# Reading side-chain swaps in a minibinder for a DUF1905 protein

Our starting design is a helical, 68-residue minibinder that sits against the strands and loops of a DUF1905 domain-containing protein from the Terrabacteria group.

Target: MSIVFDSKLEIIESYYIIRIPSTSSEKLPSRGMVMIEGILNGVAFHTPVEPDGKGSHWFKLDENLIKDVEVSAGDTVSLSIEPVSDWYEPDMPEDFMIAIHEAGLIDRWKEITPKAKWDWLRFIRSTKNPSTHQRRIEVACSKLQKGDTRPCCFDRSRCTIMDVSKSGILLD

Starting binder: NEEEERRRYNRFAEIAKELFKATEDPEIRLEITELLLEAVRMRRSGGRIDFRELDRKLGEIIEKVAAE

Co-folded model of the target and the binder:
Amino acid sequence: MSIVFDSKLEIIESYYIIRIPSTSSEKLPSRGMVMIEGILNGVAFHTPVEPDGKGSHWFKLDENLIKDVEVSAGDTVSLSIEPVSDWYEPDMPEDFMIAIHEAGLIDRWKEITPKAKWDWLRFIRSTKNPSTHQRRIEVACSKLQKGDTRPCCFDRSRCTIMDVSKSGILLD
Amino acid sequence: NEEEERRRYNRFAEIAKELFKATEDPEIRLEITELLLEAVRMRRSGGRIDFRELDRKLGEIIEKVAAE
């Protein structure tokens, strides 16, 4: 059930990114974030793909993958991807994990799904304002203490990496 | 034994990567890609990886590239 497409490797601010063509994005099981496994130019990788705020998906490549495939920005790369149900856990910001520890929520954090952890990460990271960032950490801790597993009222249809987006829309 | 399986998988993946670079034939490149996805699915399922079958299929692709 693989989704096959070519795409141009681009750089936005220091991120290597791949835009998923809309015809390929439509085959994904969600308009929100999807965890995928794929092959890029003969090299296997595993990544979340995020909404681009334009009705499609995108993902970033880590620097080790770029080095391993020996490609440069502007190159067209060959991709075959498929969605997976077994999500790996996100790397959470250190300040968030300190807050989780100090609130006595470590066991609670272990109980929620990796997908829920990704929702919390996206909620927290979707602001450039430091005071809003801190307030969102406090909201997350409060909600988790009350037994909630994921953020409410969070717009899952937007790009949440602020360095490569404007108002939730992936830069051109 | 997990370490040995990991080394064998990494060697298979490295050969497939080099083979992808060694050909410009889009059909052969697709064969390599589908074989790699097959290997990824084997790992994801948690079962033993059938390296005999993977190596056999890789060998067939190597022969195609060598015939270019």

The structures and binding effects here all come from prediction, not laboratory measurement.

On the binder's first helix, Lys17 rests on target Val43, Phe20 covers target Asn41 and Gly42, and Lys21 pairs with target Glu70. On the second, Thr33, Leu36 and Leu37 surround target Ile39, while Val40 meets target Glu37. Binder Arg41 and Arg44 form salt bridges to target Glu82, with Arg44 also reaching target Glu37 and Val84.

Each variant is built on, and compared with, the best design so far: the template.

## K17Y and R44L

Problem: Does the K17Y/R44L variant gain or lose predicted affinity?

Solution: It loses a great deal, and no reliable pose emerges. Leucine cannot reproduce binder Arg44's salt bridges to target Glu37 and Glu82, a plausible cost, although tyrosine also adds bulk beside target Val43.

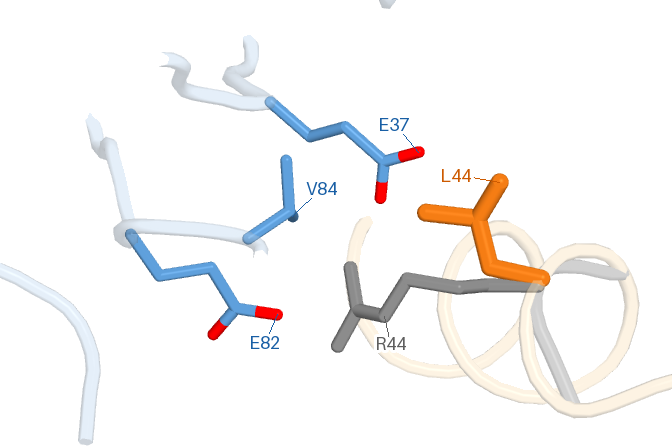
R44L overlaid on the earlier pose near target Glu37, Glu82 and Val84, with old side chains gray, new ones orange and target residues blue throughout the close-ups. Dashes in these pictures mark polar contacts in a single prediction; a bond that most other predictions lack is treated as absent in the text.

## L30F and T33S

Problem: Are L30F and T33S likely to strengthen binding?

Solution: Yes, predicted binding improves. Binder Leu30 had no steady contact, whereas Phe30 reaches target Val4, and Ser33 keeps threonine's contact with target Ile39. The ring probably helps by covering more nonpolar surface, though the swaps are not separated. Both enter the template.

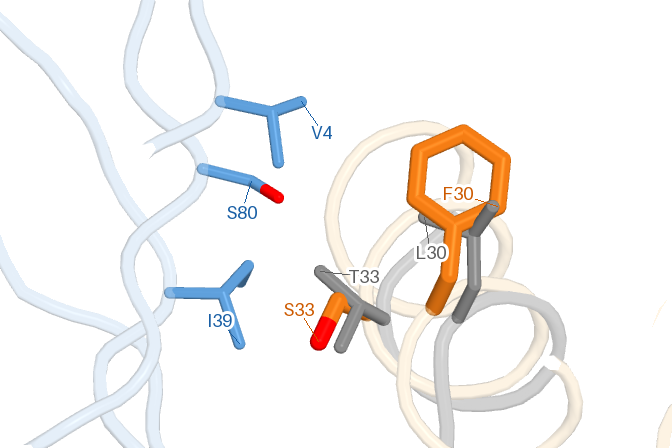
T33S and L30F with target Val4, Ile39 and Ser80.

## F20Y and R44F

Problem: Should we consider F20Y/R44F a downgrade from the template?

Solution: Yes, a steep predicted downgrade, with no dependable placement. Binder position 44 loses its positive charge beside two target glutamates, and Tyr20 adds a hydroxyl to the ring that covered target Asn41 and Gly42. Either could be responsible.

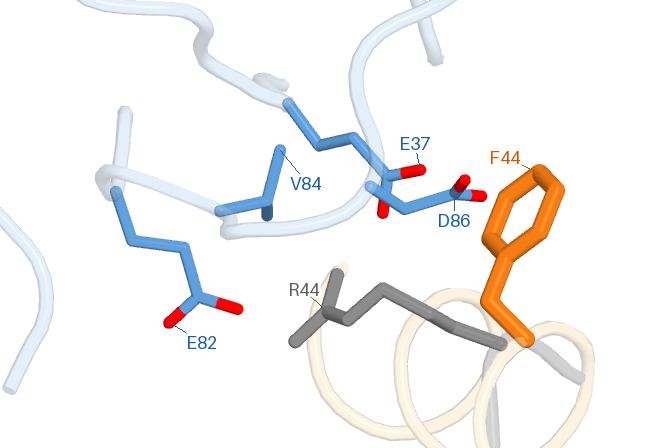
R44F overlaid on the earlier pose, near target Glu37, Glu82 and Val84.

## F20M and F30M

Problem: Can we order F20M/F30M without worrying about losing binding?

Solution: No, predicted binding drops sharply. Binder Met20 still touches target Asn41 and Gly42, and binder Arg29 gains a hydrogen bond to that asparagine, but Met30 loses hold of target Val4. Flexible chains may cover these surfaces less well than flat rings.

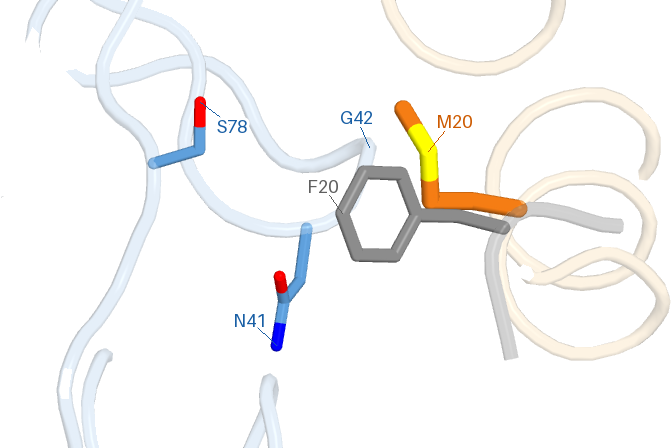
F20M with target Asn41, Gly42 and Ser78.

## K17E and L36T

Problem: Is K17E/L36T expected to bind more strongly than the template, or more weakly?

Solution: Much more weakly, and its position is uncertain. Binder Lys17 lay on target Val43; glutamate reverses its charge near target Asp68. Threonine offers less nonpolar surface than binder Leu36 gave target Ile39 and Gly42.

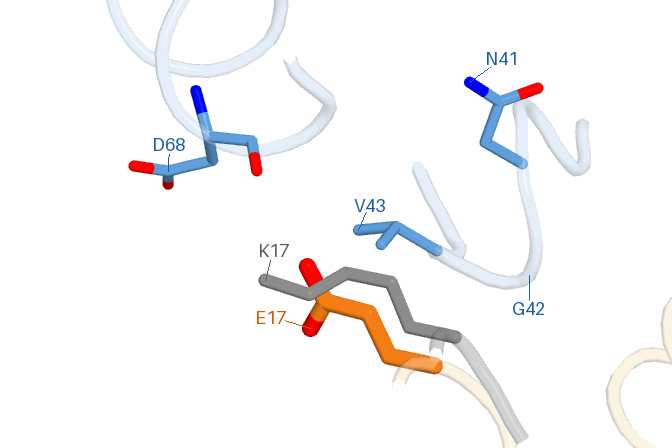
K17E with target Val43 and Asp68.

## F20L and E34L

Problem: Are F20L and E34L likely to reinforce the interaction?

Solution: No, they are predicted to undermine it badly, leaving no convincing pose. Leucine cannot make binder Glu34's hydrogen bond to target Ser2, and the binder also gives up its ring over target Asn41 and Gly42.

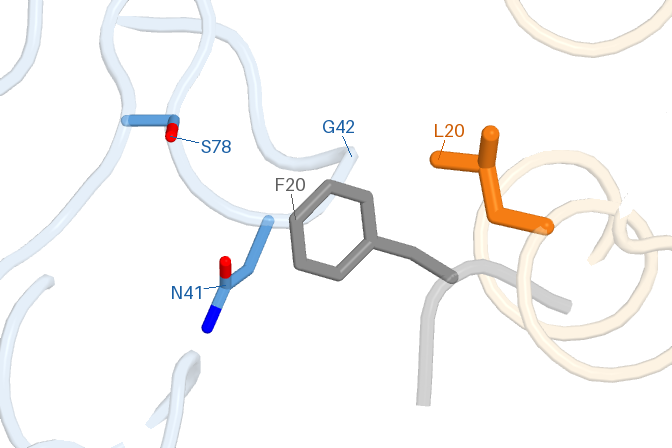
F20L with target Asn41, Gly42 and Ser78.

## F20N, L37Y and R44V

Problem: Does F20N/L37Y/R44V gain or lose affinity?

Solution: Predicted affinity falls heavily, and the docking is unresolved. The binder trades Phe20 for a small polar group, enlarges Leu37 where it met target Ile39 and Glu82, and removes Arg44's charge. Blame cannot be divided among the three.

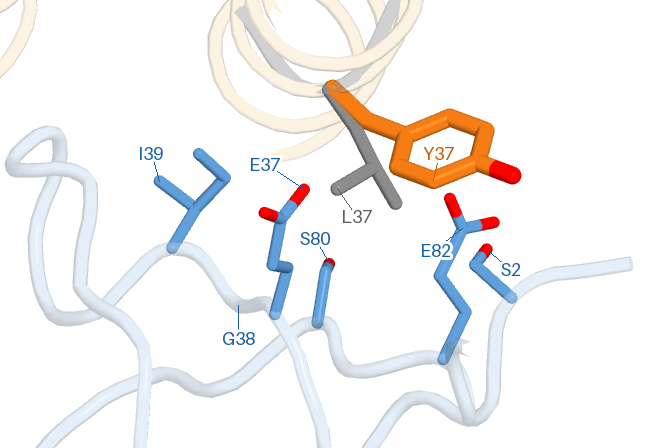
L37Y overlaid on the earlier pose, near target Ile39, Ser80 and Glu82.

## K17R and L37R

Problem: Should we expect K17R and L37R to strengthen binding?

Solution: No, predicted binding is far weaker. Binder Arg17 stays on target Val43. Binder Arg37 hydrogen-bonds to target Ser2, Ser80 and the Glu37 backbone, and pairs with Glu82, but abandons leucine's contact with Ile39.

Its neighbors shift too: binder Arg41 gains a salt bridge to target Glu37 and Arg44 reaches target Asp86, while Val40, Arg41 and Arg44 each lose packing against a target glutamate. The new polar bonds apparently do not repay the lost fit.

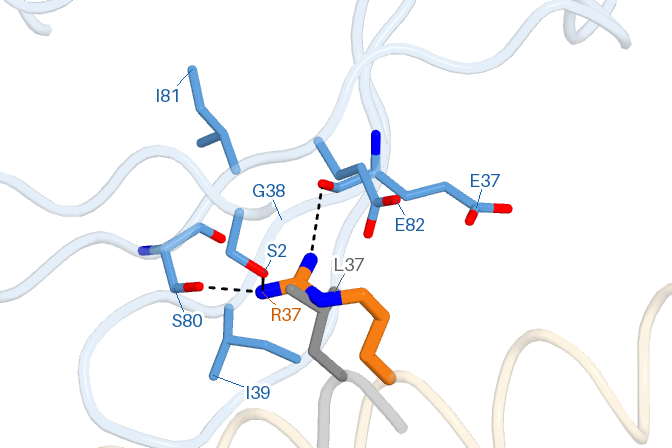
L37R with target Ser2, Glu37, Ile39, Ser80 and Glu82.

## K17Q, S33D and V40M

Problem: Is K17Q/S33D/V40M a step down from the template?

Solution: Yes, a large one in the prediction. The old contacts persist, while binder Gln17 and Asp33 add hydrogen bonds to the target backbone at Asp68 and Gly42 respectively, and Met40 reaches target Ala44. These contacts do not explain the drop; making the binder more negative against an acidic surface might.

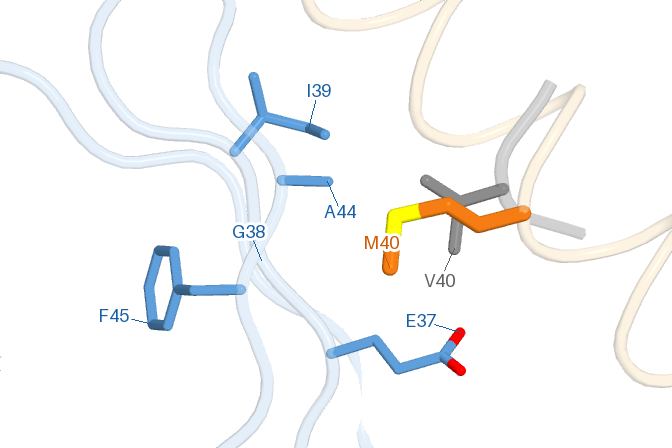
V40M with target Glu37, Ile39 and Ala44.

## F20L, K21R and R44K

Problem: Is F20L/K21R/R44K safe to order without losing binding?

Solution: No, expected binding plunges and the pose becomes doubtful. The binder retains positive charges for target Glu70, Glu37 and Glu82, so charge alone seems insufficient. Lysine lacks Arg44's broad, branching tip, but losing binder Phe20 could equally be the cause.

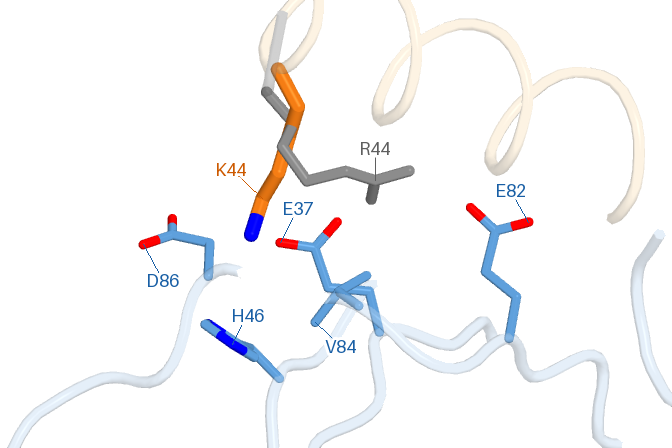
R44K overlaid on the earlier pose, near target Glu37, Glu82 and Val84.

## E31M, S33N and E60A

Problem: Which better describes E31M/S33N/E60A, a stronger binder or a weaker one?

Solution: A stronger one, by prediction. Binder Asn33 keeps serine's contact with target Ile39 and adds hydrogen bonds to the target backbone at Gly42 and Ser78, work that suits an amide. Binder Glu34 and Leu37 also gain contacts with target Ser80.

Binder positions 31 and 60 make no steady contact before or after, though removing two negative charges could help. All three swaps join the template.

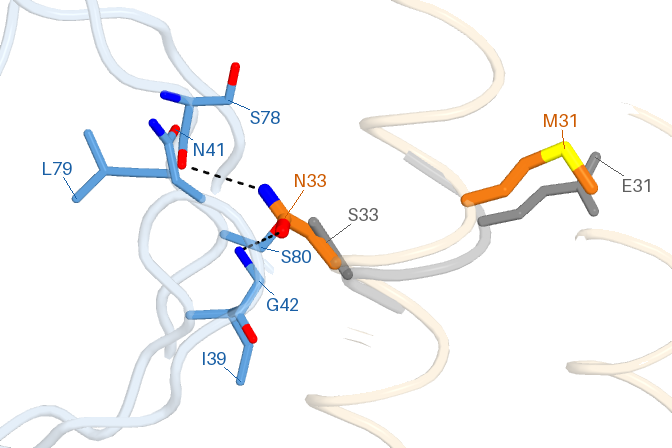
S33N and E31M with target Ile39, Gly42, Ser78 and Ser80.

## F30L and N33S

Problem: Is the interaction likely to be reinforced by F30L and N33S?

Solution: No, it is predicted to weaken. Binder Leu30 and Ser33 still touch target Val4 and Ile39 respectively, but Asn33's backbone hydrogen bonds vanish, as does binder Glu34's bond to target Ser80. That suggests the amide matters, although the smaller residue at 30 may contribute.

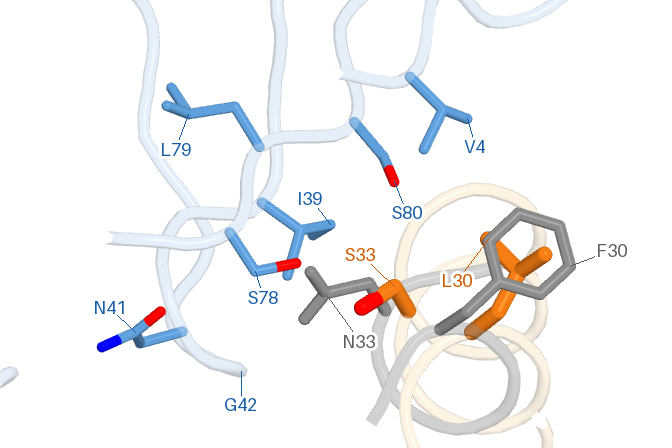
N33S and F30L with target Val4, Ile39, Gly42 and Ser78.

## N33W and L36S

Problem: Does affinity rise or fall with N33W/L36S?

Solution: Predicted affinity falls a long way, with no settled pose. Tryptophan is bulky for the spot where binder Asn33 bonded to the target backbone, and serine removes most of binder Leu36's cover over target Ile39 and Gly42.

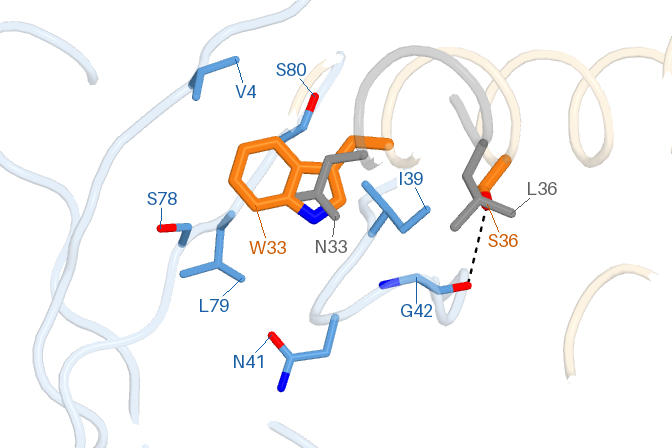
N33W and L36S with target Ile39, Gly42 and Ser78.

## N33T and E34Y

Problem: Are N33T and E34Y likely to tighten binding?

Solution: No, they probably weaken it greatly, and the model cannot place the binder reliably. Threonine at binder position 33 was compatible with the starting pose, which casts suspicion on Tyr34, a large ring replacing the carboxylate that bonded to target Ser2 and Ser80.

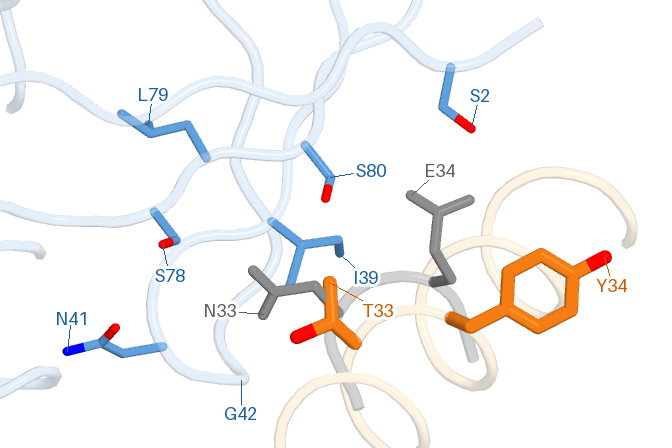
N33T and E34Y with target Ser2, Gly42, Ser78 and Ser80.

## K17Q, E34D and V40S

Problem: Should K17Q/E34D/V40S count as a downgrade?

Solution: Yes, a major predicted one. Binder Gln17 moves to target Gly42, giving up lysine's contact with Val43 and its salt bridge to Asp68. Binder Asp34, one carbon shorter than glutamate, only grazes target Ser2 and Ser80. Binder Ser40 replaces packing on target Glu37 with a hydrogen bond, evidently too little compensation.

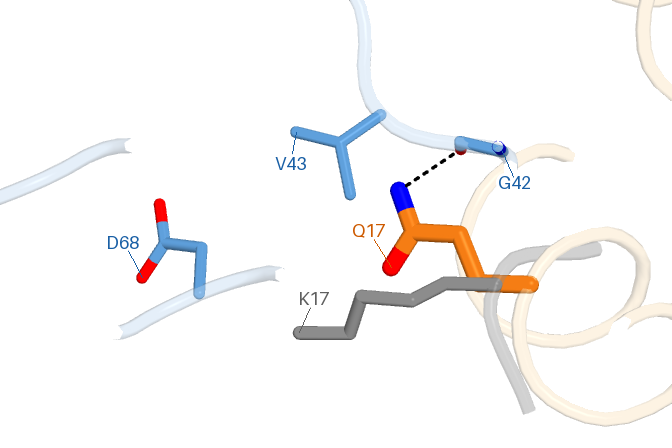
K17Q with target Gly42, Val43 and Asp68.

## K17I and R41N

Problem: Can we order K17I/R41N and expect to keep binding?

Solution: No, predicted binding drops steeply, and no trustworthy complex appears. Neither new side chain can form a salt bridge, so the binder probably misses its links from Lys17 to target Asp68 and from Arg41 to target Glu82.

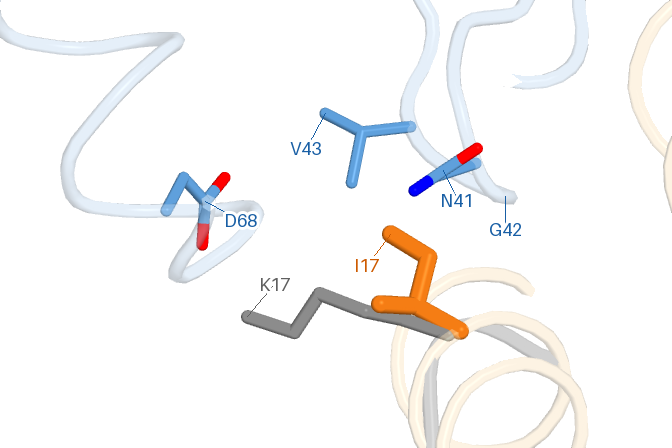
K17I overlaid on the earlier pose, near target Val43 and Asp68.

## F20Q, L37N and R41Y

Problem: Is F20Q/L37N/R41Y a stronger or weaker binder than the template?

Solution: It is computed to be far weaker, with an uncertain orientation. Polar amides replace binder Phe20 and Leu37, which covered target Gly42 and Ile39 respectively, and tyrosine cannot supply binder Arg41's charge to target Glu82.

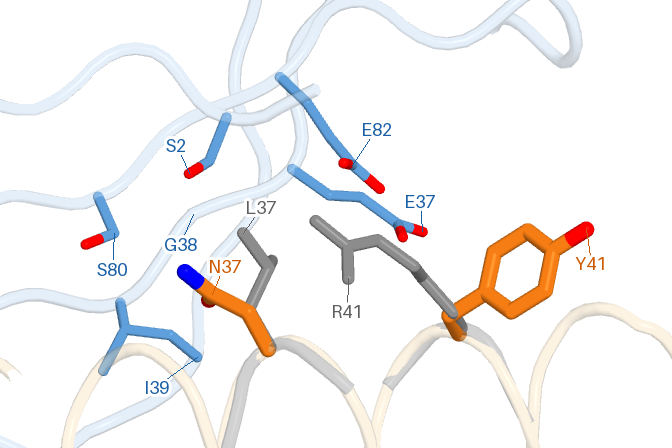
L37N and R41Y overlaid on the earlier pose, near target Ile39, Ser80 and Glu82.

## E34Q and L37K

Problem: Will E34Q and L37K reinforce the interaction?

Solution: No, they likely undermine it severely, and no firm pose is found. Binder Gln34 could in principle still hydrogen-bond to target Ser2 and Ser80. Lys37, like arginine earlier, brings a charge where binder Leu37 met nonpolar target Ile39, making it a reasonable suspect.

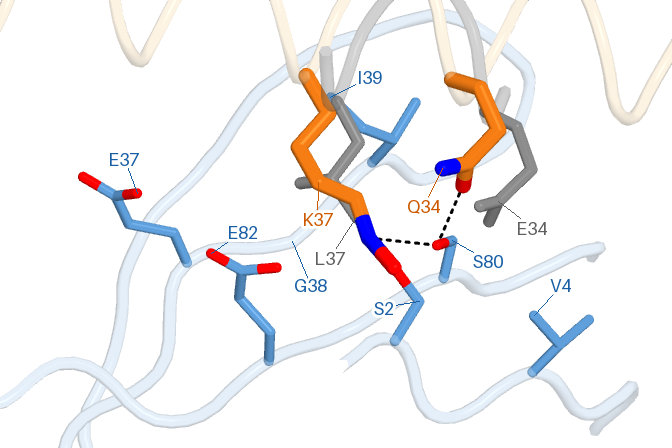
L37K and E34Q with target Ser2, Ile39, Ser80 and Glu82.

## F20I, N33Y and E34D

Problem: Does F20I/N33Y/E34D gain or lose affinity?

Solution: It is predicted to lose heavily, and its placement is unclear. The binder loses Phe20's ring, Asn33's amide and Glu34's reach together, plausibly disturbing its fit from target Gly42 to Ser80.

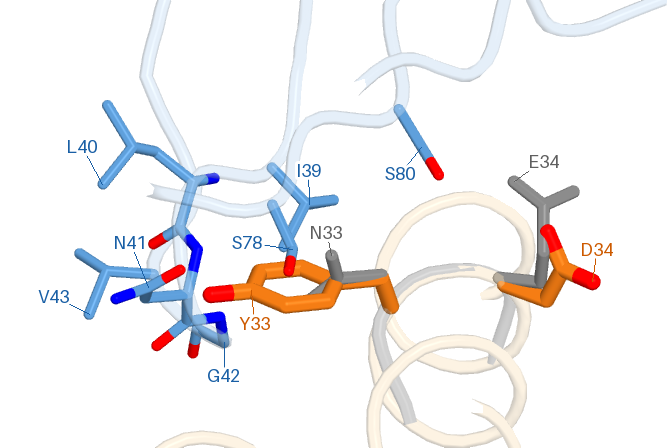
N33Y and E34D overlaid on the earlier pose, near target Gly42, Ser78 and Ser80.

## What this target wants

The best design is the E31M/S33N/E60A variant, which also retains Phe30. It has a confidently modelled interface and is predicted to bind far better than the start.

Final binder: NEEEERRRYNRFAEIAKELFKATEDPEIRFMINELLLEAVRMRRSGGRIDFRELDRKLGAIIEKVAAE

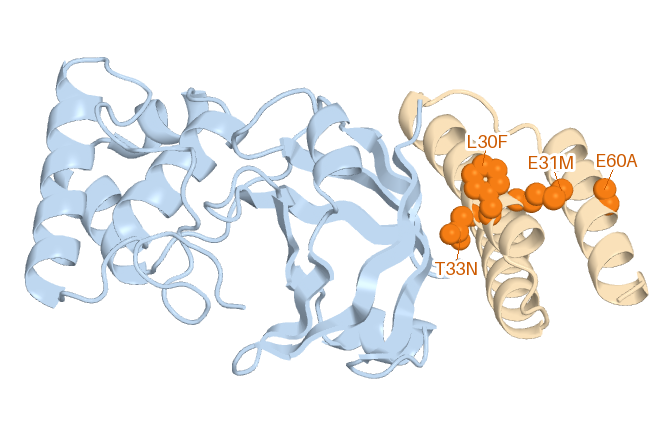
The final complex, with the target pale blue, the binder pale orange and side chains that differ from the start as orange spheres.

Because swaps always came in groups, individual preferences are inferences. The predictions favor a nonpolar center, with binder Leu36 and Leu37 on target Ile39, flanked by Phe20 over the target's Asn41–Gly42 loop, Phe30 on target Val4 and Val40 against target Glu37.

Beside it, they favor polar groups with the right reach: binder Asn33 for the target backbone at Gly42 and Ser78, and binder Glu34 for target Ser2 and Ser80. At the edges, they favor positive charges, with binder Lys17 and Lys21 facing target Asp68 and Glu70, and binder Arg41 and Arg44 serving target Glu82 and Glu37.

They argue against replacing binder Phe20 or Arg44, stripping those charges, putting large rings at binder positions 33 or 34, shortening Glu34, or making Leu36 or Leu37 polar, even when a swap offers extra hydrogen bonds.